The target is a bacterial PIN domain-containing protein, and the sequence used may be only one domain of it.

Target sequence: MGTVRKVVIVFLDANILFSAALGGESFSLLWDLAQQGKIILLSSPYCMIEARRNIERKRPQALSNFEEKLSGVHSVVSRITMNFQSDLNDKDRPVFDDAIAAGVDVLLTGDVRHFGLLRKRSDLPLRVMSLRTFLLHE

Starting binder, a 77-residue minibinder: SILKELRDYVENGDFDEKDKKILLDMIDVLEKMGASSKEELINYAYVLIYAARDYIKDKDYEKFKKEAMKLIKKYQQ

Predicted complex (target, then binder):
């Protein structure tokens, strides 16, 4: 009994937060893993604002469930100074930058194809995957 | 703070009513989360620039982005 299992640190993008508010067995399982201490769920102020705005616009009835789910997600409070650059208008860059700065093991996203170029880099300290892939293989 | 200055700018500015509410709601969320450093507050201004882009009219977005960038530079000095 000398081995300590590493807790997997999982970053949720805005799409995952939005979908979690709608419910489903996959999201229930994900949150159960977090309650069991097997994973830690993180997200960022950017992702939380994006998800909240989309909930308010598209599924306002899910807002209370969104707030309930969010209580189990830790907000990363970035200490990095995001450098101003002319190419920072890409919606995926703030998500990726926050996940990298937080030192997470996995970035969960609803659209892995948006991260296509990043997925090809073998030097990345995190893995990008869908919820389905995560639950089947992690 | 930069969030207070942005709130004042939006409240007193000539923004569409719907866009003003969207911007103020986003600022409210960040104020509730709080910040522990000047760097974190500056990062919150960047968060607002990225988050507002697709939800408000282009005219209001460019005006807000311009002021936010001005304040970011001011606070980095």
């Amino acid at each position: 009994m000398g081995t300590v299992r590493k807790v997997v640190i999982v970053f949720l993008d805005a799409n995952i937060l939005f979908s979690a508010a709608l419910g489903g067995e996959s999201f229930s399982l994900l949150w159960d893993l977090a309650q069991q201490g097997k994973i830690i769920l993180l997200s960022s102020p950017y992702c939380m604002i994006e998800a909240r705005r989309n909930i308010e616009r598209k599924r306002p009835q899910a807002l209370s469930n969104f707030e309930e789910k969010l209580s189990g997600v830790h907000s990363v409070v970035s200490r990095i100074t995001m450098n101003f650059q002319s190419d920072l208008n890409d919606k995926d860059r703030p998500v990726f930058d926050d996940a990298i700065a937080a030192g997470v093991d996995v970035l969960l996203t609803g659209d892995v194809r948006h991260f296509g170029l990043l997925r090809k880099r073998s030097d990345l300290p995190l893995r990008v995957m869908s919820l389905r892939t995560f639950l089947l293989h992690e | 703070s930069i969030l207070k200055e942005l709130r004042d700018y939006v409240e007193n500015g000539d923004f569409d009513e719907k866009d003003k509410k969207i911007l103020l709601d986003m600022i409210d969320v960040l104020e509730k989360m709080g910040a522990s450093s000047k760097e974190e507050l500056i990062n919150y201004a960047y968060v607002l620039i990225y988050a507002a882009r697709d939800y408000i009219k282009d005219k209001d977005y460019e005006k807000f982005k311009k002021e936010a960038m001005k304040l970011i530079k001011k606070y980095q000095q």

The structures and binding outcomes described here all came from a structure prediction model; none was measured in an experiment.

The first round made the substitution N to S at position 43 of the binder, in its third helix. The asparagine made only faint contact with S78, R79 and I80 in a loop of the target. If the binder takes on this serine, its engagement with the target was predicted to be enhanced. S43 hydrogen-bonded to the target's S78 and to the backbone of I80, and the binder's E40 gained contact with S78. A small hydroxyl side chain probably suits this polar stretch of loop better than the larger amide. S43 was carried forward.

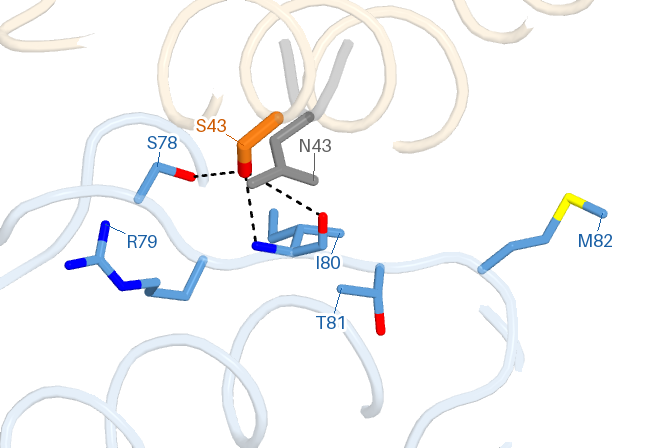
N43S in the binder, with the old side chain in gray, the new one in orange and target residues S78, R79, I80, T81 and M82 in blue. Each close-up shows one of several predicted models, with close polar atoms joined by dashes; the description keeps to bonds found in a majority of the models.

The second round tested L to W at position 30, in the binder's second helix, where the leucine rested against I49 on a helix of the target. The prediction for the binder was that W30 makes it bind the target far worse. The model did not settle on a reliable placement for this variant, so its contacts cannot be read. The likeliest reason is size, since tryptophan is much bulkier than leucine. L30 was kept.

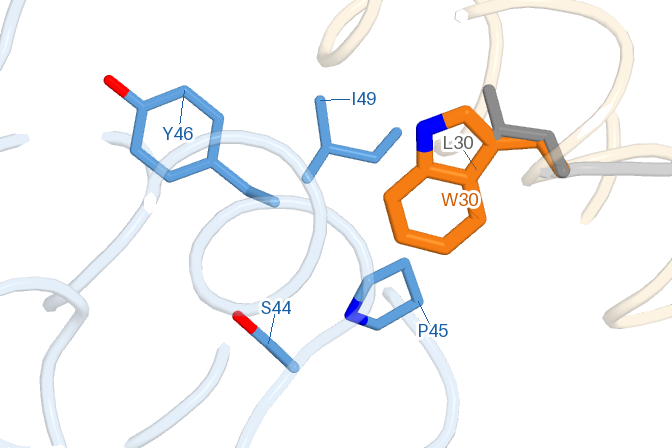
L30W, with the variant laid onto the earlier design's pose, beside target residues S44, P45, Y46 and I49.

The third round replaced Y with I at position 50, in the third helix. The tyrosine lay against Y46, I80 and P94 of the target. What the isoleucine produced, where the target is concerned, was weaker predicted binding. I50 still met the target's Y46 and picked up F84, but contact with I80 and P94 was gone. Isoleucine is shorter than tyrosine, which may be why it covered less of this patch. Y50 stayed in the best design so far.

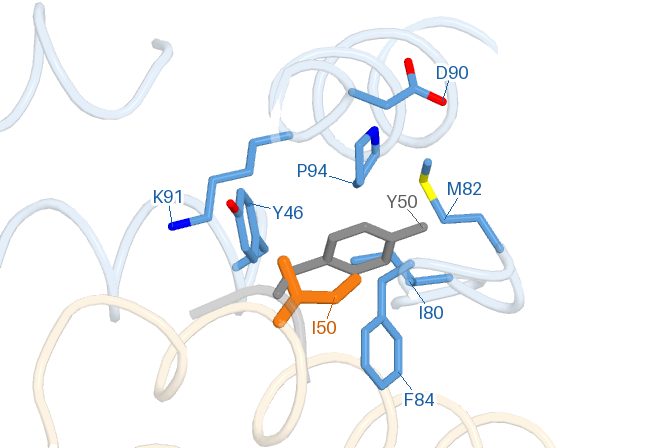
Y50I in the binder, with target residues Y46, I80, M82, F84, D90, K91 and P94.

The fourth round returned to position 43 with S to P. The serine at that point hydrogen-bonded to the target's S78 and to the backbone of I80. With proline in its place, the binder's engagement with the target was predicted to be impaired. P43 still touched S78 but made no hydrogen bonds, and the neighboring E40 lost both its contact with S78 and its hydrogen bond to that residue's backbone. Proline has no hydroxyl to replace the one removed, which probably accounts for part of the loss. S43 was retained.

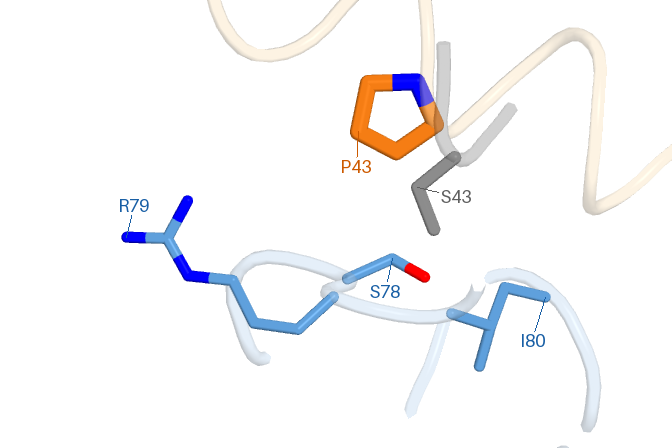
S43P in the binder, with target residues S78, R79 and I80.

The fifth round changed I to M at position 22, in the second helix, where the isoleucine packed against the target's R53. The prediction was that M22 makes the binder bind the target about as well as before. M22 kept the contact with R53. Elsewhere, the backbone of the binder's A51 gained a hydrogen bond to R53, while the binder's Y55 lost its hydrogen bonds to the target's E50 and N54. Both side chains at position 22 are nonpolar and similar in size, which fits the small effect. The substitution was not carried forward, and I22 remained.

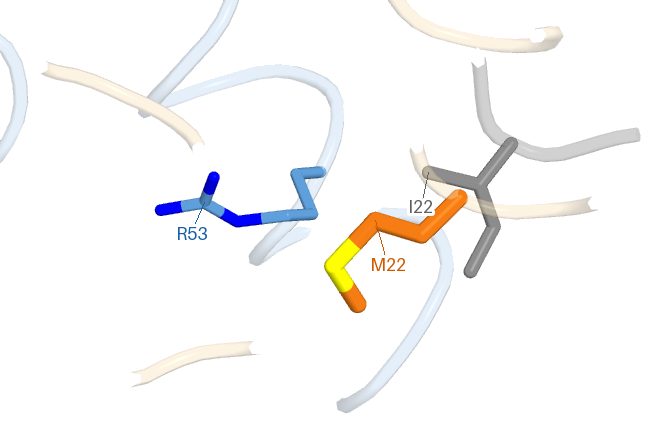
I22M in the binder, with target residue R53.

The sixth round put M in place of Y at position 50. The tyrosine was in contact with the target's Y46, I80 and P94. What this substitution produced was tighter predicted binding. M50 lay against Y46, L88 and P94, and its backbone hydrogen-bonded to K91. Nearby, the binder's V29 reached R52 and its V47 reached I80. Methionine is long, flexible and nonpolar, and may follow this surface more closely than either tyrosine or the shorter isoleucine. M50 joined S43 in the best design so far.

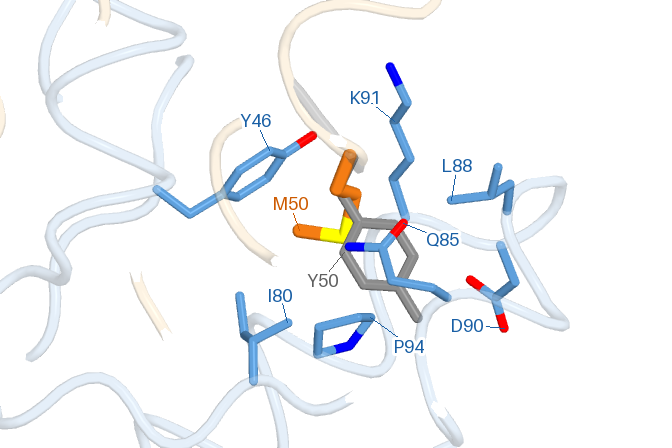
Y50M in the binder, with target residues Y46, I80, Q85, L88, D90, K91 and P94.

The seventh round tested E to S at position 40, in the third helix. The glutamate packed on V77 and S78 of the target loop, and its side chain hydrogen-bonded to the backbone of S78. If the binder takes on S40, its engagement with the target was predicted to be severely impaired. S40 only grazed V77, and the binder's S43 lost its hydrogen bonds to the S78 side chain and the I80 backbone. Y44 also lost contact with S78, although M50 gained contact with D87. Serine is probably too short to replace glutamate here. E40 was kept.

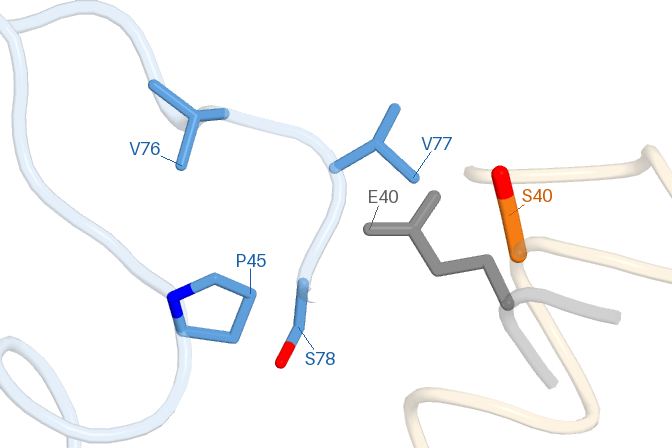
E40S in the binder, with target residues P45, V76, V77 and S78.

The eighth round changed the same glutamate, with its contacts to V77 and S78, to Q. The prediction was that Q40 makes the binder bind the target worse. Its contact with V77 was slight, and the hydrogen bond to the S78 backbone was absent. S43 no longer hydrogen-bonded to the I80 backbone, and Y44 no longer met S78; M50 gained contact with I80 and D87. Glutamine is nearly the same size as glutamate but uncharged, so the negative charge may matter here. E40 remained.

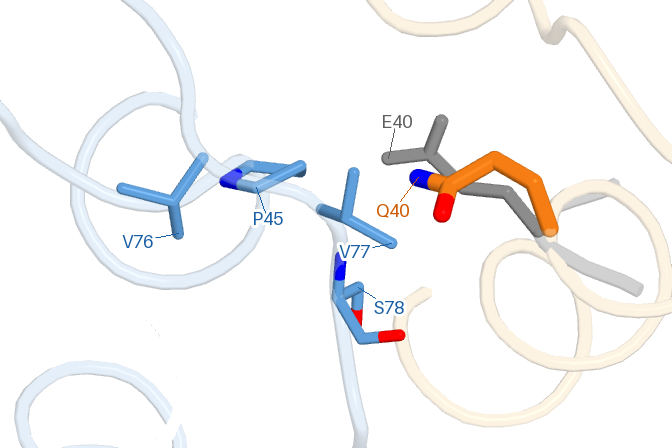
E40Q in the binder, with target residues P45, V76, V77 and S78.

The ninth round made the substitution E to V at position 40, again replacing the side chain that packed on V77 and hydrogen-bonded to the S78 backbone. What V40 produced, where the target is concerned, was weaker predicted binding. It brushed both V77 and S78 but could not hydrogen-bond through its side chain, and a new contact between M50 and I80 did not make up for this. Being nonpolar, valine probably offers too little to the polar part of this site. E40 stayed.

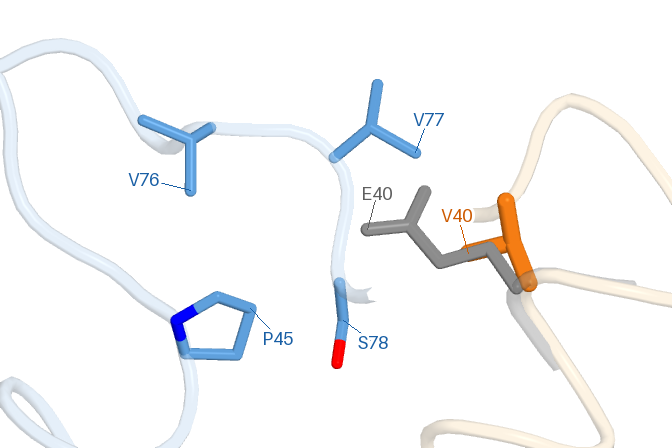
E40V in the binder, with target residues P45, V76, V77 and S78.

The tenth round tested S to G at position 43. The serine hydrogen-bonded to S78, through both that residue's side chain and its backbone, and to the backbone of I80, and it also packed on S78 and R79. With glycine there, the binder's engagement with the target was predicted to be impaired. G43 made only slight contact with S78. E40 lost its contact and its hydrogen bond at S78, and Y44 lost its contact there too. Glycine has no side chain to supply what serine did, a likely cause of the drop. S43 was retained.

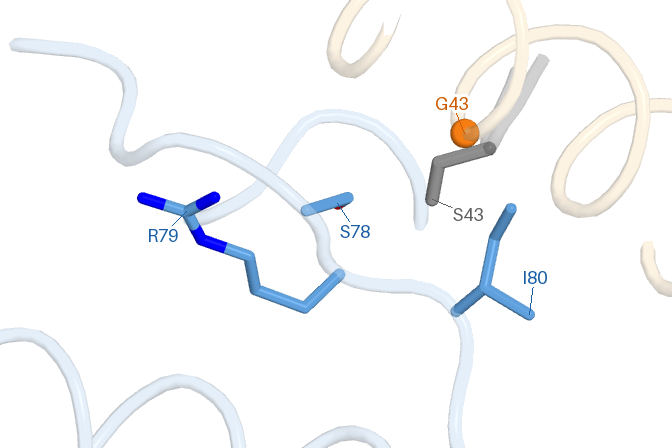
S43G in the binder, with target residues S78, R79 and I80.

The eleventh round changed A to W at position 51, in the third helix, where the small alanine sat against the target's Y46. The prediction was that W51 makes the binder bind the target far worse. No dependable placement emerged, so there are no contacts to interpret. A plausible reason is that the space beside Y46 is too tight for so large a side chain. A51 was kept.

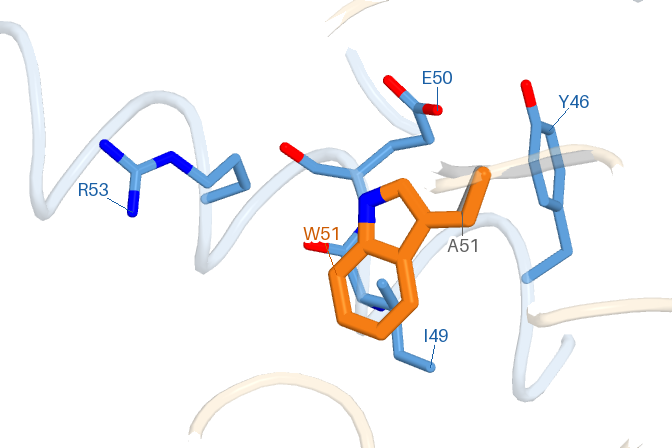
A51W, with the variant laid onto the earlier design's pose, beside target residues Y46, I49, E50 and R53.

The twelfth round put K at position 40 in place of the glutamate that contacted V77 and S78. What this substitution produced was much weaker predicted binding. K40 held no lasting contact with the target, and S43 lost its hydrogen bonds to S78 and to the I80 backbone. V47 gained contact with P45, and M50 with D87. Lysine reverses the charge at this position, which probably suits the site poorly. E40 remained.

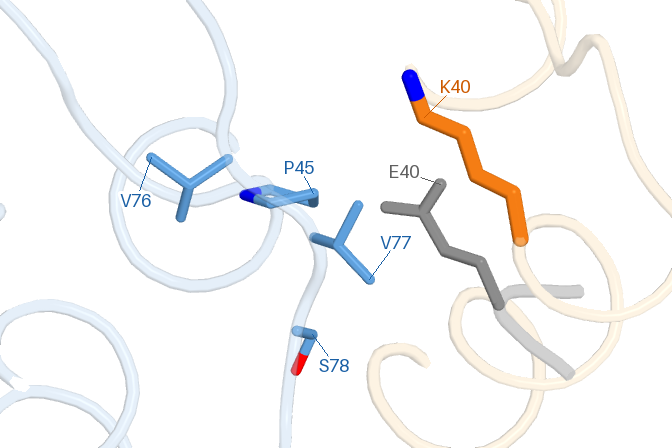
E40K in the binder, with target residues P45, V76, V77 and S78.

The thirteenth round replaced Y with L at position 44, in the third helix. The tyrosine packed on P45 and S78 of the target. If the binder takes on L44, its engagement with the target was predicted to be severely impaired. The model gave no trustworthy pose, so the contacts do not explain the result. Leucine lacks both the aromatic ring and the hydroxyl of tyrosine, and one or both may be needed. Y44 was kept.

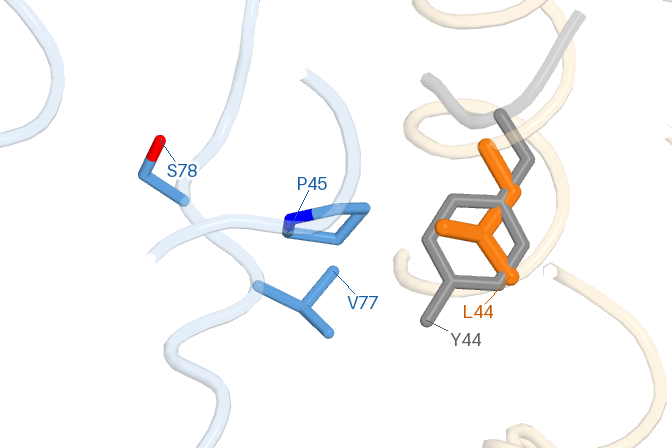
Y44L in the binder, with target residues P45, V77 and S78.

The fourteenth round changed L to E at position 30, where the leucine packed on the target's I49. The prediction was that E30 makes the binder bind the target far worse. The binder's placement was again uncertain, and no contacts could be read. A charged side chain is probably a poor partner for nonpolar I49. L30 stayed.

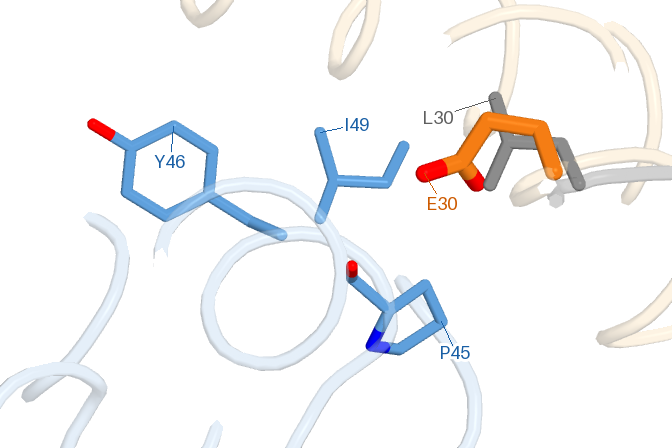
L30E, with the variant laid onto the earlier design's pose, beside target residues P45, Y46 and I49.

The fifteenth round tested E to N at position 40, where the glutamate met V77 and S78 and hydrogen-bonded to the S78 backbone. What N40 produced, where the target is concerned, was much weaker predicted binding. It still packed on V77, but its contact and hydrogen bond at S78 were gone. Asparagine is shorter than glutamate and uncharged, and either difference could contribute. The contacts do not show why it fared worse than glutamine. E40 was retained.

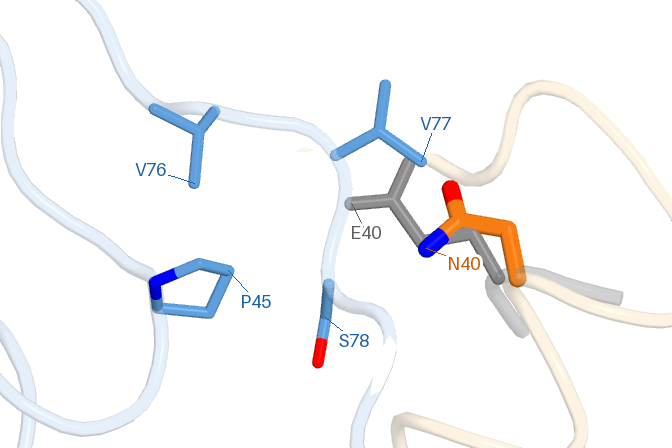
E40N in the binder, with target residues P45, V76, V77 and S78.

The sixteenth round made the substitution M to R at position 50. The methionine packed on Y46, L88 and P94 of the target, with its backbone hydrogen-bonded to K91. With arginine there, the binder's engagement with the target was predicted to be severely impaired. No reliable pose was obtained. Arginine is long, like methionine, but positively charged, which is likely unfavorable on a largely nonpolar patch close to K91. M50 was kept.

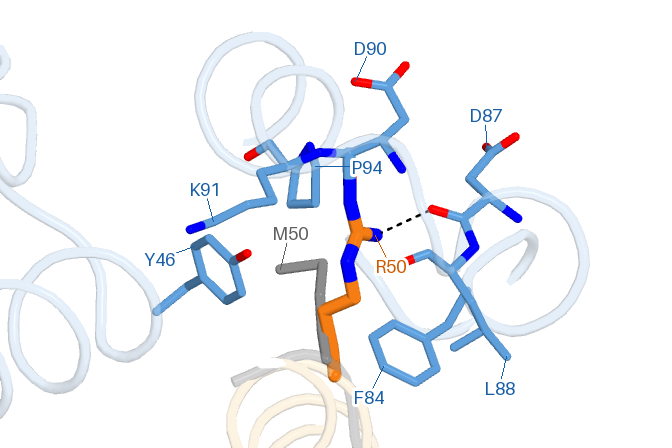
M50R in the binder, with target residues Y46, F84, D87, L88, D90, K91 and P94.

The seventeenth round placed R at position 30, replacing the leucine that packed on the target's I49. The prediction was that R30 makes the binder bind the target far worse. Once more the model could not place the binder with confidence. As a charged residue, arginine probably cannot stand in for leucine's nonpolar contact. L30 remained.

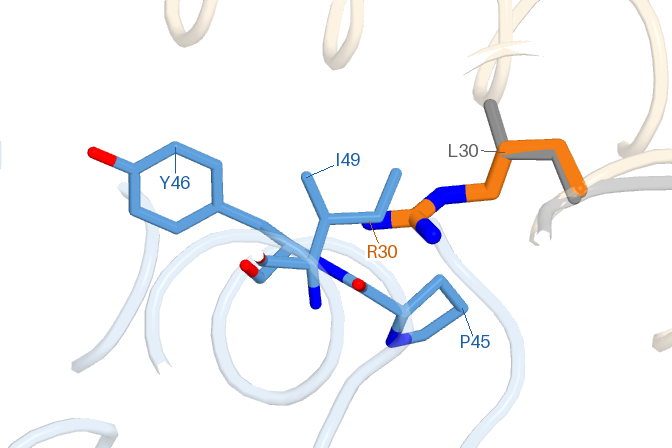
L30R, with the variant laid onto the earlier design's pose, beside target residues P45, Y46 and I49.

The eighteenth round changed Y to W at position 55, in a loop of the binder. The tyrosine hydrogen-bonded to the target's E50 and N54 and packed on R53 and R57. What W55 produced was tighter predicted binding. The two hydrogen bonds were lost, while W55 packed on R53, N54 and R57. The larger aromatic surface, lying against two arginines, may more than compensate. W55 was carried forward.

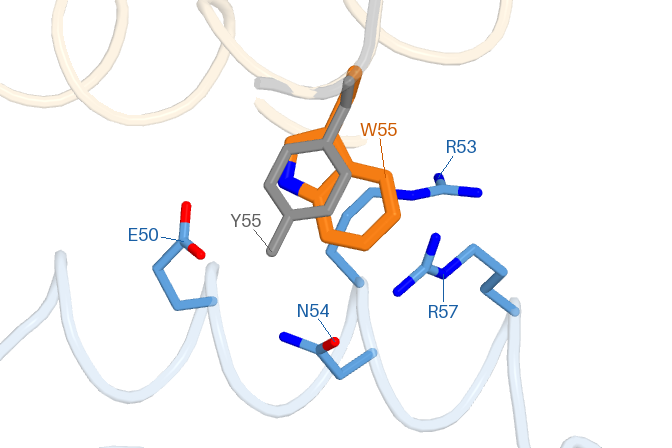
Y55W in the binder, with target residues E50, R53, N54 and R57.

The best design overall therefore combined S43, M50 and W55, and together these were predicted to bind far better than the starting sequence.

Final binder: SILKELRDYVENGDFDEKDKKILLDMIDVLEKMGASSKEELISYAYVLIMAARDWIKDKDYEKFKKEAMKLIKKYQQ

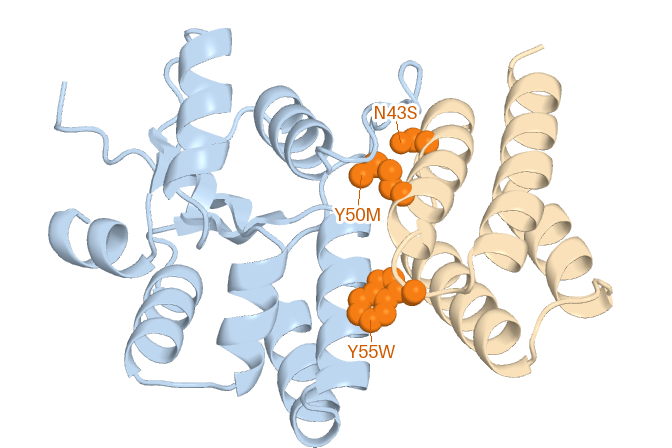
The whole final complex, with the target in pale blue, the binder in pale orange and the side chains that differ from the start as orange spheres.

Taken together, the predictions favor a binder that meets this target with two kinds of surface. Against the target loop at V77 to I80, they favor glutamate at position 40 and serine at position 43. All five replacements tried for E40 were predicted to be worse, whether shorter, uncharged, nonpolar or positively charged, and S43 outranked asparagine, proline and glycine. Contacts at these two positions often disappeared together, so they are best treated as a pair.

Against the target's helical surface, the predictions favor nonpolar side chains of the right size: leucine at position 30, facing I49, and alanine at position 51, facing Y46. Tryptophan was predicted to be very damaging at both, as was either charge at position 30. Position 50 favors a long, flexible, nonpolar residue; methionine outranked tyrosine, while isoleucine and especially arginine did worse. Tyrosine is favored at position 44, though leucine was the only alternative tried. At position 55 a broad aromatic residue beside R53 and R57 appears to be worth more than tyrosine's hydrogen bonds. Position 22 tolerated either isoleucine or methionine.

Other contacts in the final model, including the salt bridge from the binder's D54 to the target's K91, were never tested by substitution, so their importance remains open. The binder's D25 lies near the target's E56, which has the same charge, and may be a weak point. Overall, the predictions advise against charge or excess bulk on the nonpolar helical face, and against giving up the polar contacts at S78.